# Binder swaps against the putative transcriptional regulator YheO

The target was the putative transcriptional regulator YheO from Micrococcales, possibly a single domain of it.

Target sequence: MTRSQSRITDAMGGRLDEHELLIGLMESLVDALGPILPASSEMLLHDLSKLPNSIVAIHGNVTNRDVGDPATDLLLASAARRDFRTRIGYETKLPDGRQLRSSTVIVRDSCGDAVAALCVNSDQAVWADLSRIAGQMLAPHLPEPAAPHESASVGHTEEIFATDVDELALQLIEKATAVQGVPVDLMRKRHKIAIVRELSNGGFFMLKGAAEKAASALQVSRFTIYNYLNEISEADEQSTHRMKEPS

Starting binder sequence: GNEALAQRVFDEAAKVLGDYYTPRWAMLIHGLLYVRVKNVQPEDKEDLVQFLLQKVEEFRKTGNKSPDDMFNVLLNATVKFRIMMREKRAS

In silico complex, binder last:
Amino acid sequence: MTRSQSRITDAMGGRLDEHELLIGLMESLVDALGPILPASSEMLLHDLSKLPNSIVAIHGNVTNRDVGDPATDLLLASAARRDFRTRIGYETKLPDGRQLRSSTVIVRDSCGDAVAALCVNSDQAVWADLSRIAGQMLAPHLPEPAAPHESASVGHTEEIFATDVDELALQLIEKATAVQGVPVDLMRKRHKIAIVRELSNGGFFMLKGAAEKAASALQVSRFTIYNYLNEISEADEQSTHRMKEPS
Amino acid sequence: GNEALAQRVFDEAAKVLGDYYTPRWAMLIHGLLYVRVKNVQPEDKEDLVQFLLQKVEEFRKTGNKSPDDMFNVLLNATVKFRIMMREKRAS
């Protein structure tokens, strides 16, 4: 008997209580800080127990999302890998080309388990222009200030801010398909399995109707999608088995 | 008031984090501290501040410079403080 099992029976009751307290506290934080954020900012809270439709509080409308809307592709991928990490000041891009500066803070319970994600999204176009103008006024002899220097730049991280699951699913499929560089009607089985693997690693199959959507996009039957997922699972298990046994 | 009390903890956290204390982290940590101090009974506010200052000092001794870890330590400390006060009043 490990302490994990004993902790689960008593701690599940206590962790549910703790979970609710943490979510409530963080909702209060969104309510308090949201209104004082700079213009063109939004602050929101994901309750990770409610993935994929995880938004439980939001202030601002930079991404035009609302309570009950789905997590982004990045958060879904973190959930699929069970690897949530805080990221501050990374650049993301909306489909319309606007650049955002985003931060995601992982809220953890006393055991270290991820409970929630607090997100701040800022439309940086106005602030970048103001910074450039201010730099020119302070140092007019320089032809142009160095590019907005943010050493924490994750570069050109694209994050999908969808307003519903169908939109999110469509964009995830388009992204995975584009990586292969081959039109769907020219794809071989190897390309389609690679796409399904990428979708699976990104948490796509947590979405309602995922198999049907993937099947339609890859021009195969739903049965074929399940066969691909089984092949992927068996390949992964064979690799793990060989590593464990006198492989 | 509440802001001054929160500022006392904020100032010590900022000293510990040094160069890792960015404006975005300052907003988040200060906001957390303000909201928690505001929502505690007036007679418990100084005790909360002292509890949080103890947690900041414990964090300093670890050598950890992660603002993420500091935020979660303070957040969890405020939850633990609420539980402790609830138990104190029940006895």

No affinity measurements support what follows; the structures and binding outcomes are all predictions.

## The central helical contact and its surroundings

The first candidate, L75Y in binder helix 4, was predicted to bind far worse than the starting design, which served as the reference. Leucine had rested against target L22, L25, M26 and V107, whereas the tyrosine variant could not be placed reliably on the target. A large, rigid ring with a polar tip probably fitted this hydrophobic patch poorly, and L75 stayed.

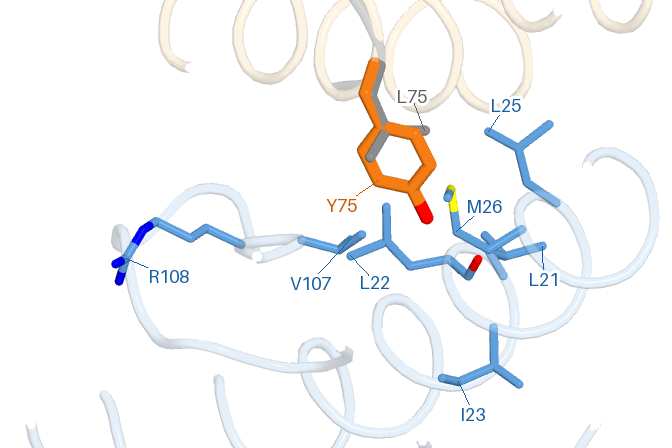
L75Y is overlaid on the reference pose near target L22, L25, M26 and V107, with the old side chain gray, the new one orange and target residues blue. Only one of the repeated predictions is pictured each time, with dashes for its possible hydrogen bonds; the description keeps to bonds found in a majority of the models.

N39L, in binder helix 2, was predicted to strengthen binding. Neither asparagine nor leucine made a lasting contact with the target, although binder N76 gained packing against target D109. Leucine generally suits a helix better than asparagine and may have steadied the binder, but the contacts did not establish a cause. This candidate became the reference.

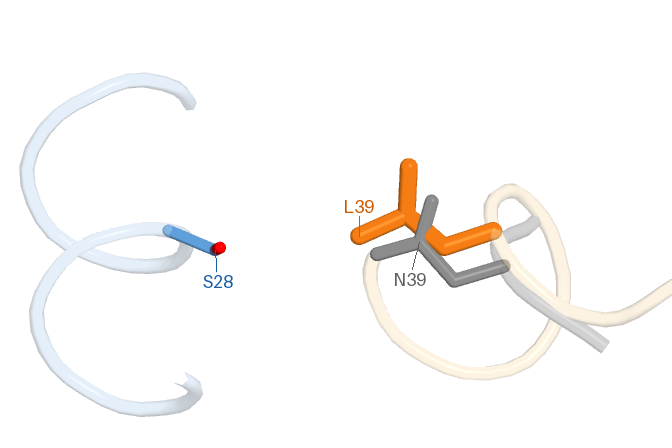
The binder swap N39L is shown with target S28.

Also in helix 2, G31D was computed to be highly unfavorable. Glycine had only grazed target L29 and L33, and with aspartate no dependable binding arrangement emerged. A glycine with little contact can still matter by letting helices approach closely. Aspartate likely pushed both bulk and charge into that nonpolar space, so the swap was dropped.

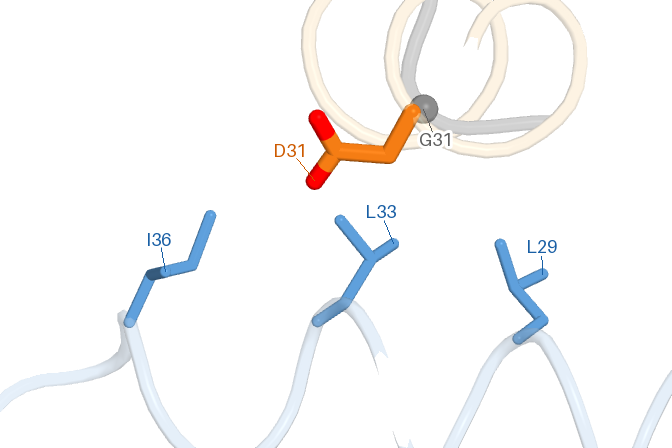
G31D is superimposed on the reference pose beside target L29, L33 and I36.

Back in helix 4, V79I was predicted to weaken binding greatly. Valine had packed against target L21 and L22, but the position of the isoleucine variant on the target was uncertain. Isoleucine is only one carbon larger, which suggests a closely fitted site where even a conservative swap can be costly. The reference kept V79.

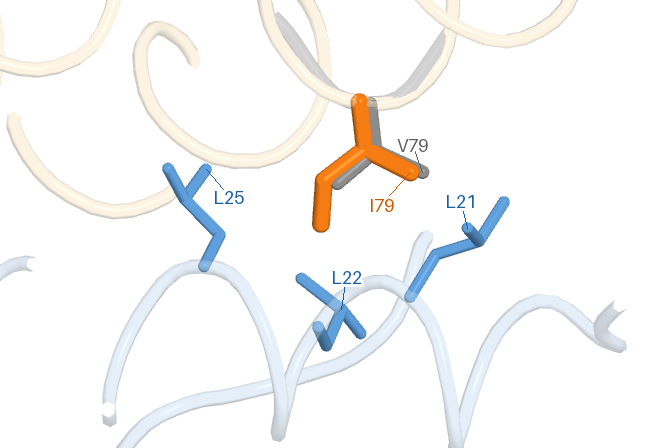
V79I is laid onto the reference pose next to target L21, L22 and L25.

The candidate carrying L75F was predicted to bind much worse and was set aside. Leucine's contacts with target L22, L25, M26 and V107 gave way to a complex that could not be modelled with confidence. Since phenylalanine lacks tyrosine's hydroxyl, the size or shape of the ring was probably enough to cause trouble.

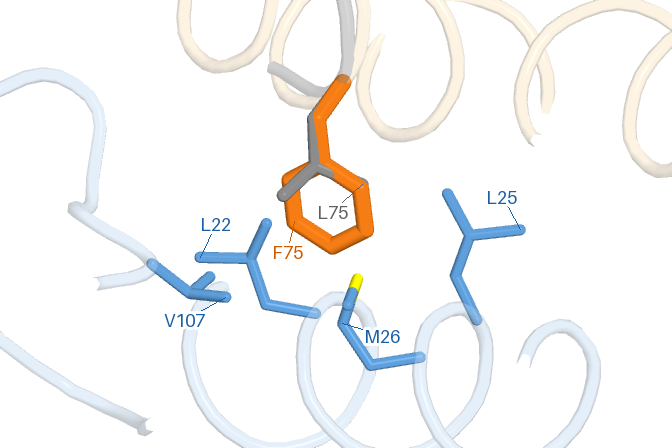
L75F is overlaid on the reference pose among target L22, L25, M26 and V107.

## The strand surface around target I88

W25F, in binder helix 2, was predicted to be very harmful. Tryptophan had covered target I88 and V105 on the strands and reached T86 in a loop. Phenylalanine kept the strand contacts but lost T86, suggesting that the broader tryptophan ring was needed to span this surface. W25 was retained.

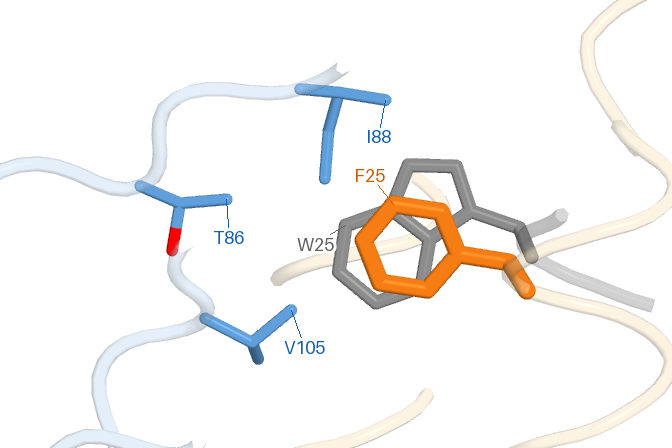
W25F is shown against target T86, I88 and V105.

## The patch around target M26

L75E was computed to be strongly unfavorable. Where the binder's leucine had met target L22, L25, M26 and V107, glutamate yielded no trustworthy bound structure. Burying a carboxylate strips away its water, and these nonpolar neighbors presumably offered nothing in return. The reference was unchanged.

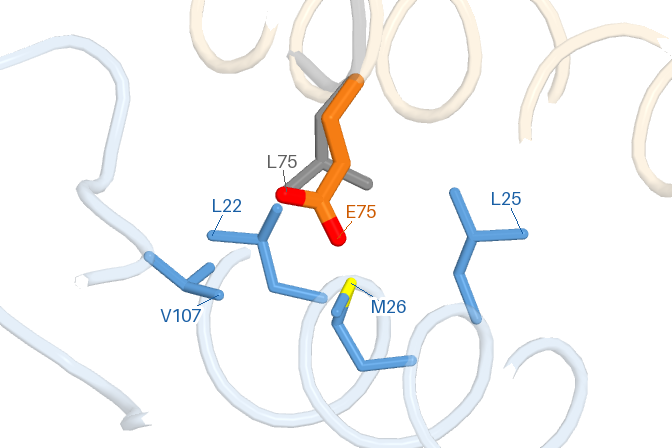
L75E is placed on the reference pose with target L22, L25, M26 and V107.

A swap to the opposite charge, L75R, was predicted to weaken binding severely and was also discarded. Again, no reliable arrangement replaced leucine's hydrophobic packing. Arginine is long as well as charged, so crowding and charge burial could both have contributed.

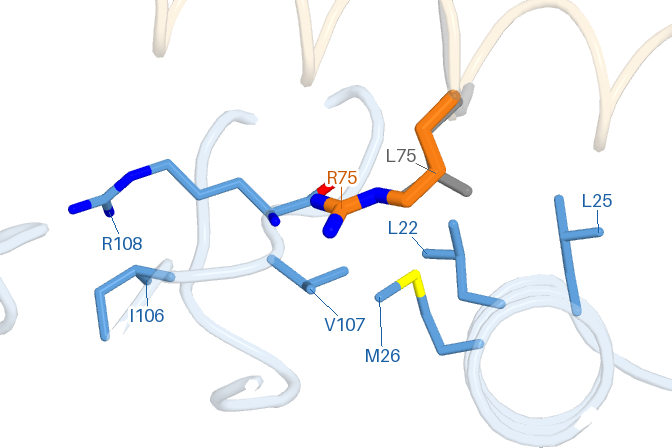
L75R is superimposed on the reference pose near target L22, L25, M26, I106, V107 and R108.

With L75V, the binder was predicted to bind better. Valine kept the contact with target M26 but gave up L22, L25 and V107, while binder M27 in helix 2 gained packing against target L33. Taken with the aromatic and charged swaps, this suggested that position 75 suited a compact nonpolar side chain, perhaps because it let the neighboring helix settle closer. A residue can thus touch less of the target while the interface as a whole benefits. The reference became N39L+L75V.

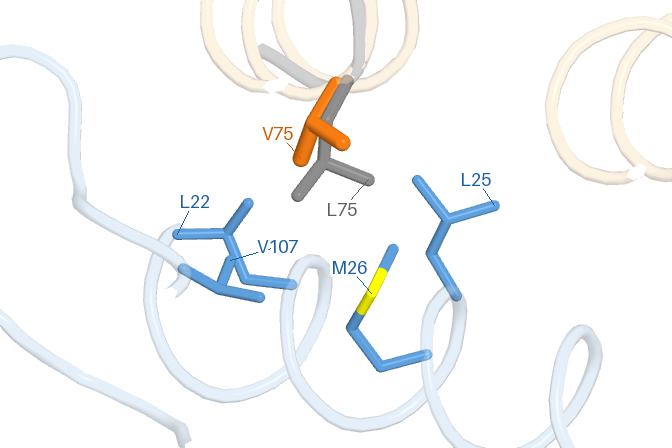
L75V is shown among target L22, L25, M26 and V107.

## The edge near target D17

R86Y, toward the end of binder helix 4, was predicted to be harmless but brought no clear gain. Arginine's salt bridge to target D17 was replaced by tyrosine packing against target G14 and L16, and binder I83 also picked up L16. The new packing may have roughly repaid the lost charge pair. R86 remained in the reference.

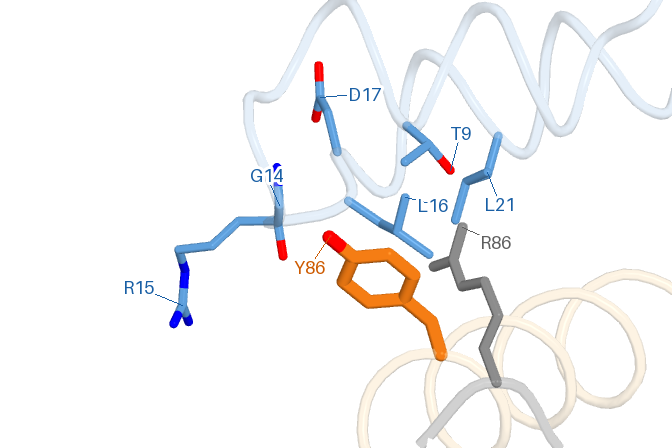
R86Y is shown near target G14, R15, L16 and D17.

## The strand surface around target S103

In helix 2, R24F was computed to be favorable. In the reference, arginine had formed a hydrogen bond to target S103. Phenylalanine instead lay across target I88, S103, V105 and V120, and binder L28 gained contact with target L118. This strand surface is largely nonpolar, so an aromatic ring plausibly covered it better than a flexible, charged side chain. The swap was carried forward, making R24F+N39L+L75V the reference.

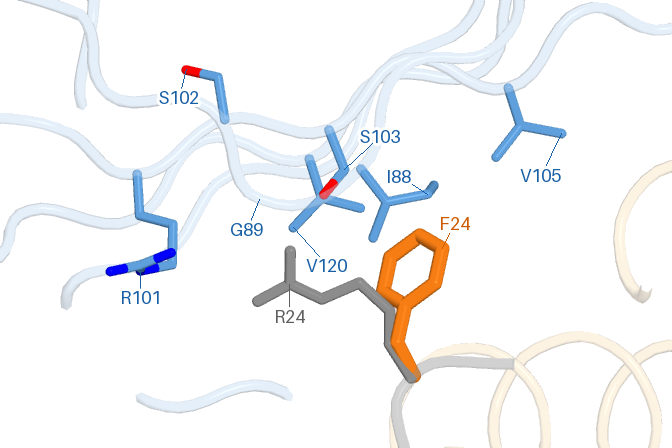
R24F is shown with target I88, R101, S103, V105 and V120.

## The backbone near target R108 and the helix near S28

N76T, in binder helix 4, was computed to be about neutral. Asparagine had hydrogen-bonded to the backbone of target R108 and S110 and leaned against D109. Threonine preserved only the D109 contact. Those bonds may have added little net benefit, since polar groups can also be satisfied by water. The swap was not adopted.

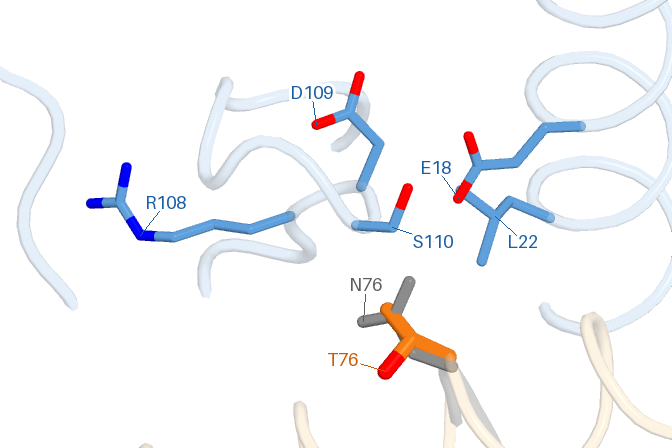
N76T is shown beside target R108, D109 and S110.

Predicted binding hardly changed with V35F in helix 2. Valine had only brushed target L25, S28 and A32, whereas phenylalanine packed against S28 and A32. Binder R36 and V75 both gained contact with target L25, but binder M27 lost target L33. The larger ring apparently redistributed the packing without improving it, and the reference kept V35.

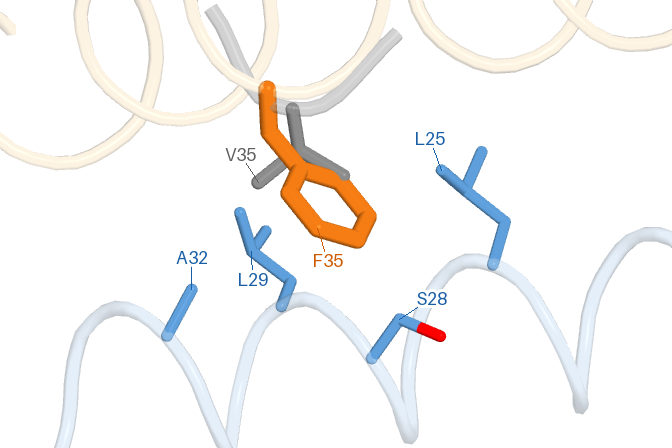
V35F is shown alongside target L25, S28, L29 and A32.

The N72Q candidate, altered in helix 4, was predicted to bind about as well as the reference. Asparagine had hydrogen-bonded to the backbone of target I106 and R108. The longer glutamine kept the R108 bond and packed against target V107 and R108, while binder N76 lost its D109 contact and its bond to the S110 backbone. Added packing may have offset these losses, and N72 stayed.

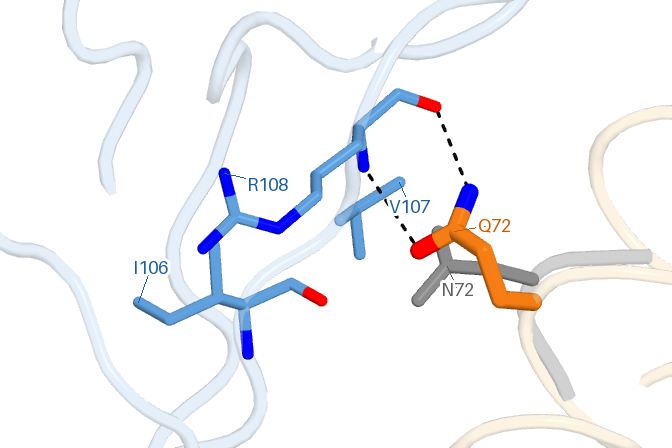
N72Q is shown next to target I106, V107 and R108.

N76M was predicted to be neither helpful nor harmful. Methionine gave up asparagine's bonds to the backbone of target R108 and S110 and rested against E18, D109 and S110. Together with the threonine result, this suggested a tolerant position that did not depend on those hydrogen bonds. The reference was left as it was.

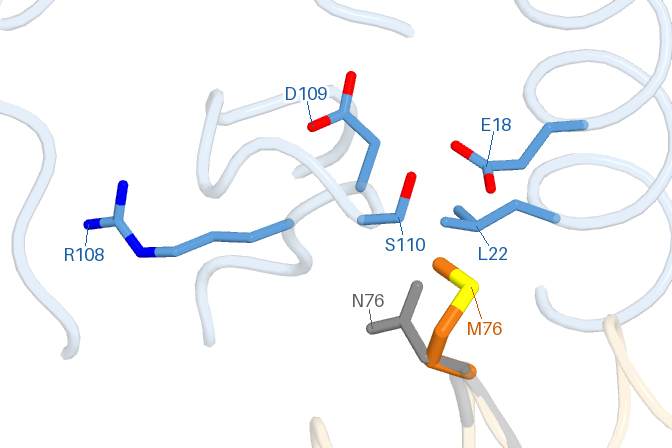
N76M is shown with target E18, R108, D109 and S110.

## The whole interface

The best design overall was R24F+N39L+L75V. It was predicted to bind far better than the start, and its interface was modelled with confidence.

Final binder sequence: GNEALAQRVFDEAAKVLGDYYTPFWAMLIHGLLYVRVKLVQPEDKEDLVQFLLQKVEEFRKTGNKSPDDMFNVLVNATVKFRIMMREKRAS

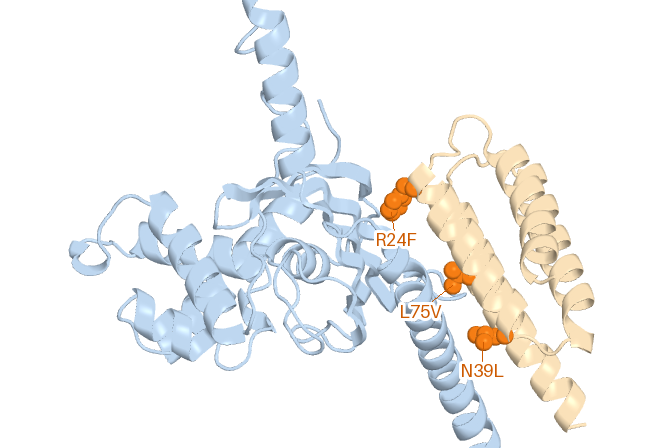
The whole final complex is shown with the target pale blue, the binder pale orange and the side chains of R24F+N39L+L75V as orange spheres.

The predictions favored a hydrophobic interface carried by binder helices 2 and 4, with side-chain size matched to each site. The target's strands suited broad aromatic residues: phenylalanine at binder position 24 and tryptophan at 25, where a smaller ring was costly. The target's helical surface suited compact residues: valine at binder positions 75 and 79, and glycine at 31. Binder M27, L28, L32, F71, R82 and I83 added packing, and D68 hydrogen-bonded to target T86, but none of these was varied. Leucine was favored at binder position 39 despite making no steady contact.

Binder N72 and N76 supplied hydrogen bonds to the target backbone, though the alternatives tried there, like those at 35 and 86, made little predicted difference. What the predictions argued against most was bulk or charge where the binder met the target's nonpolar helical surface: aromatic or charged residues at 75, aspartate at 31, and even isoleucine at 79.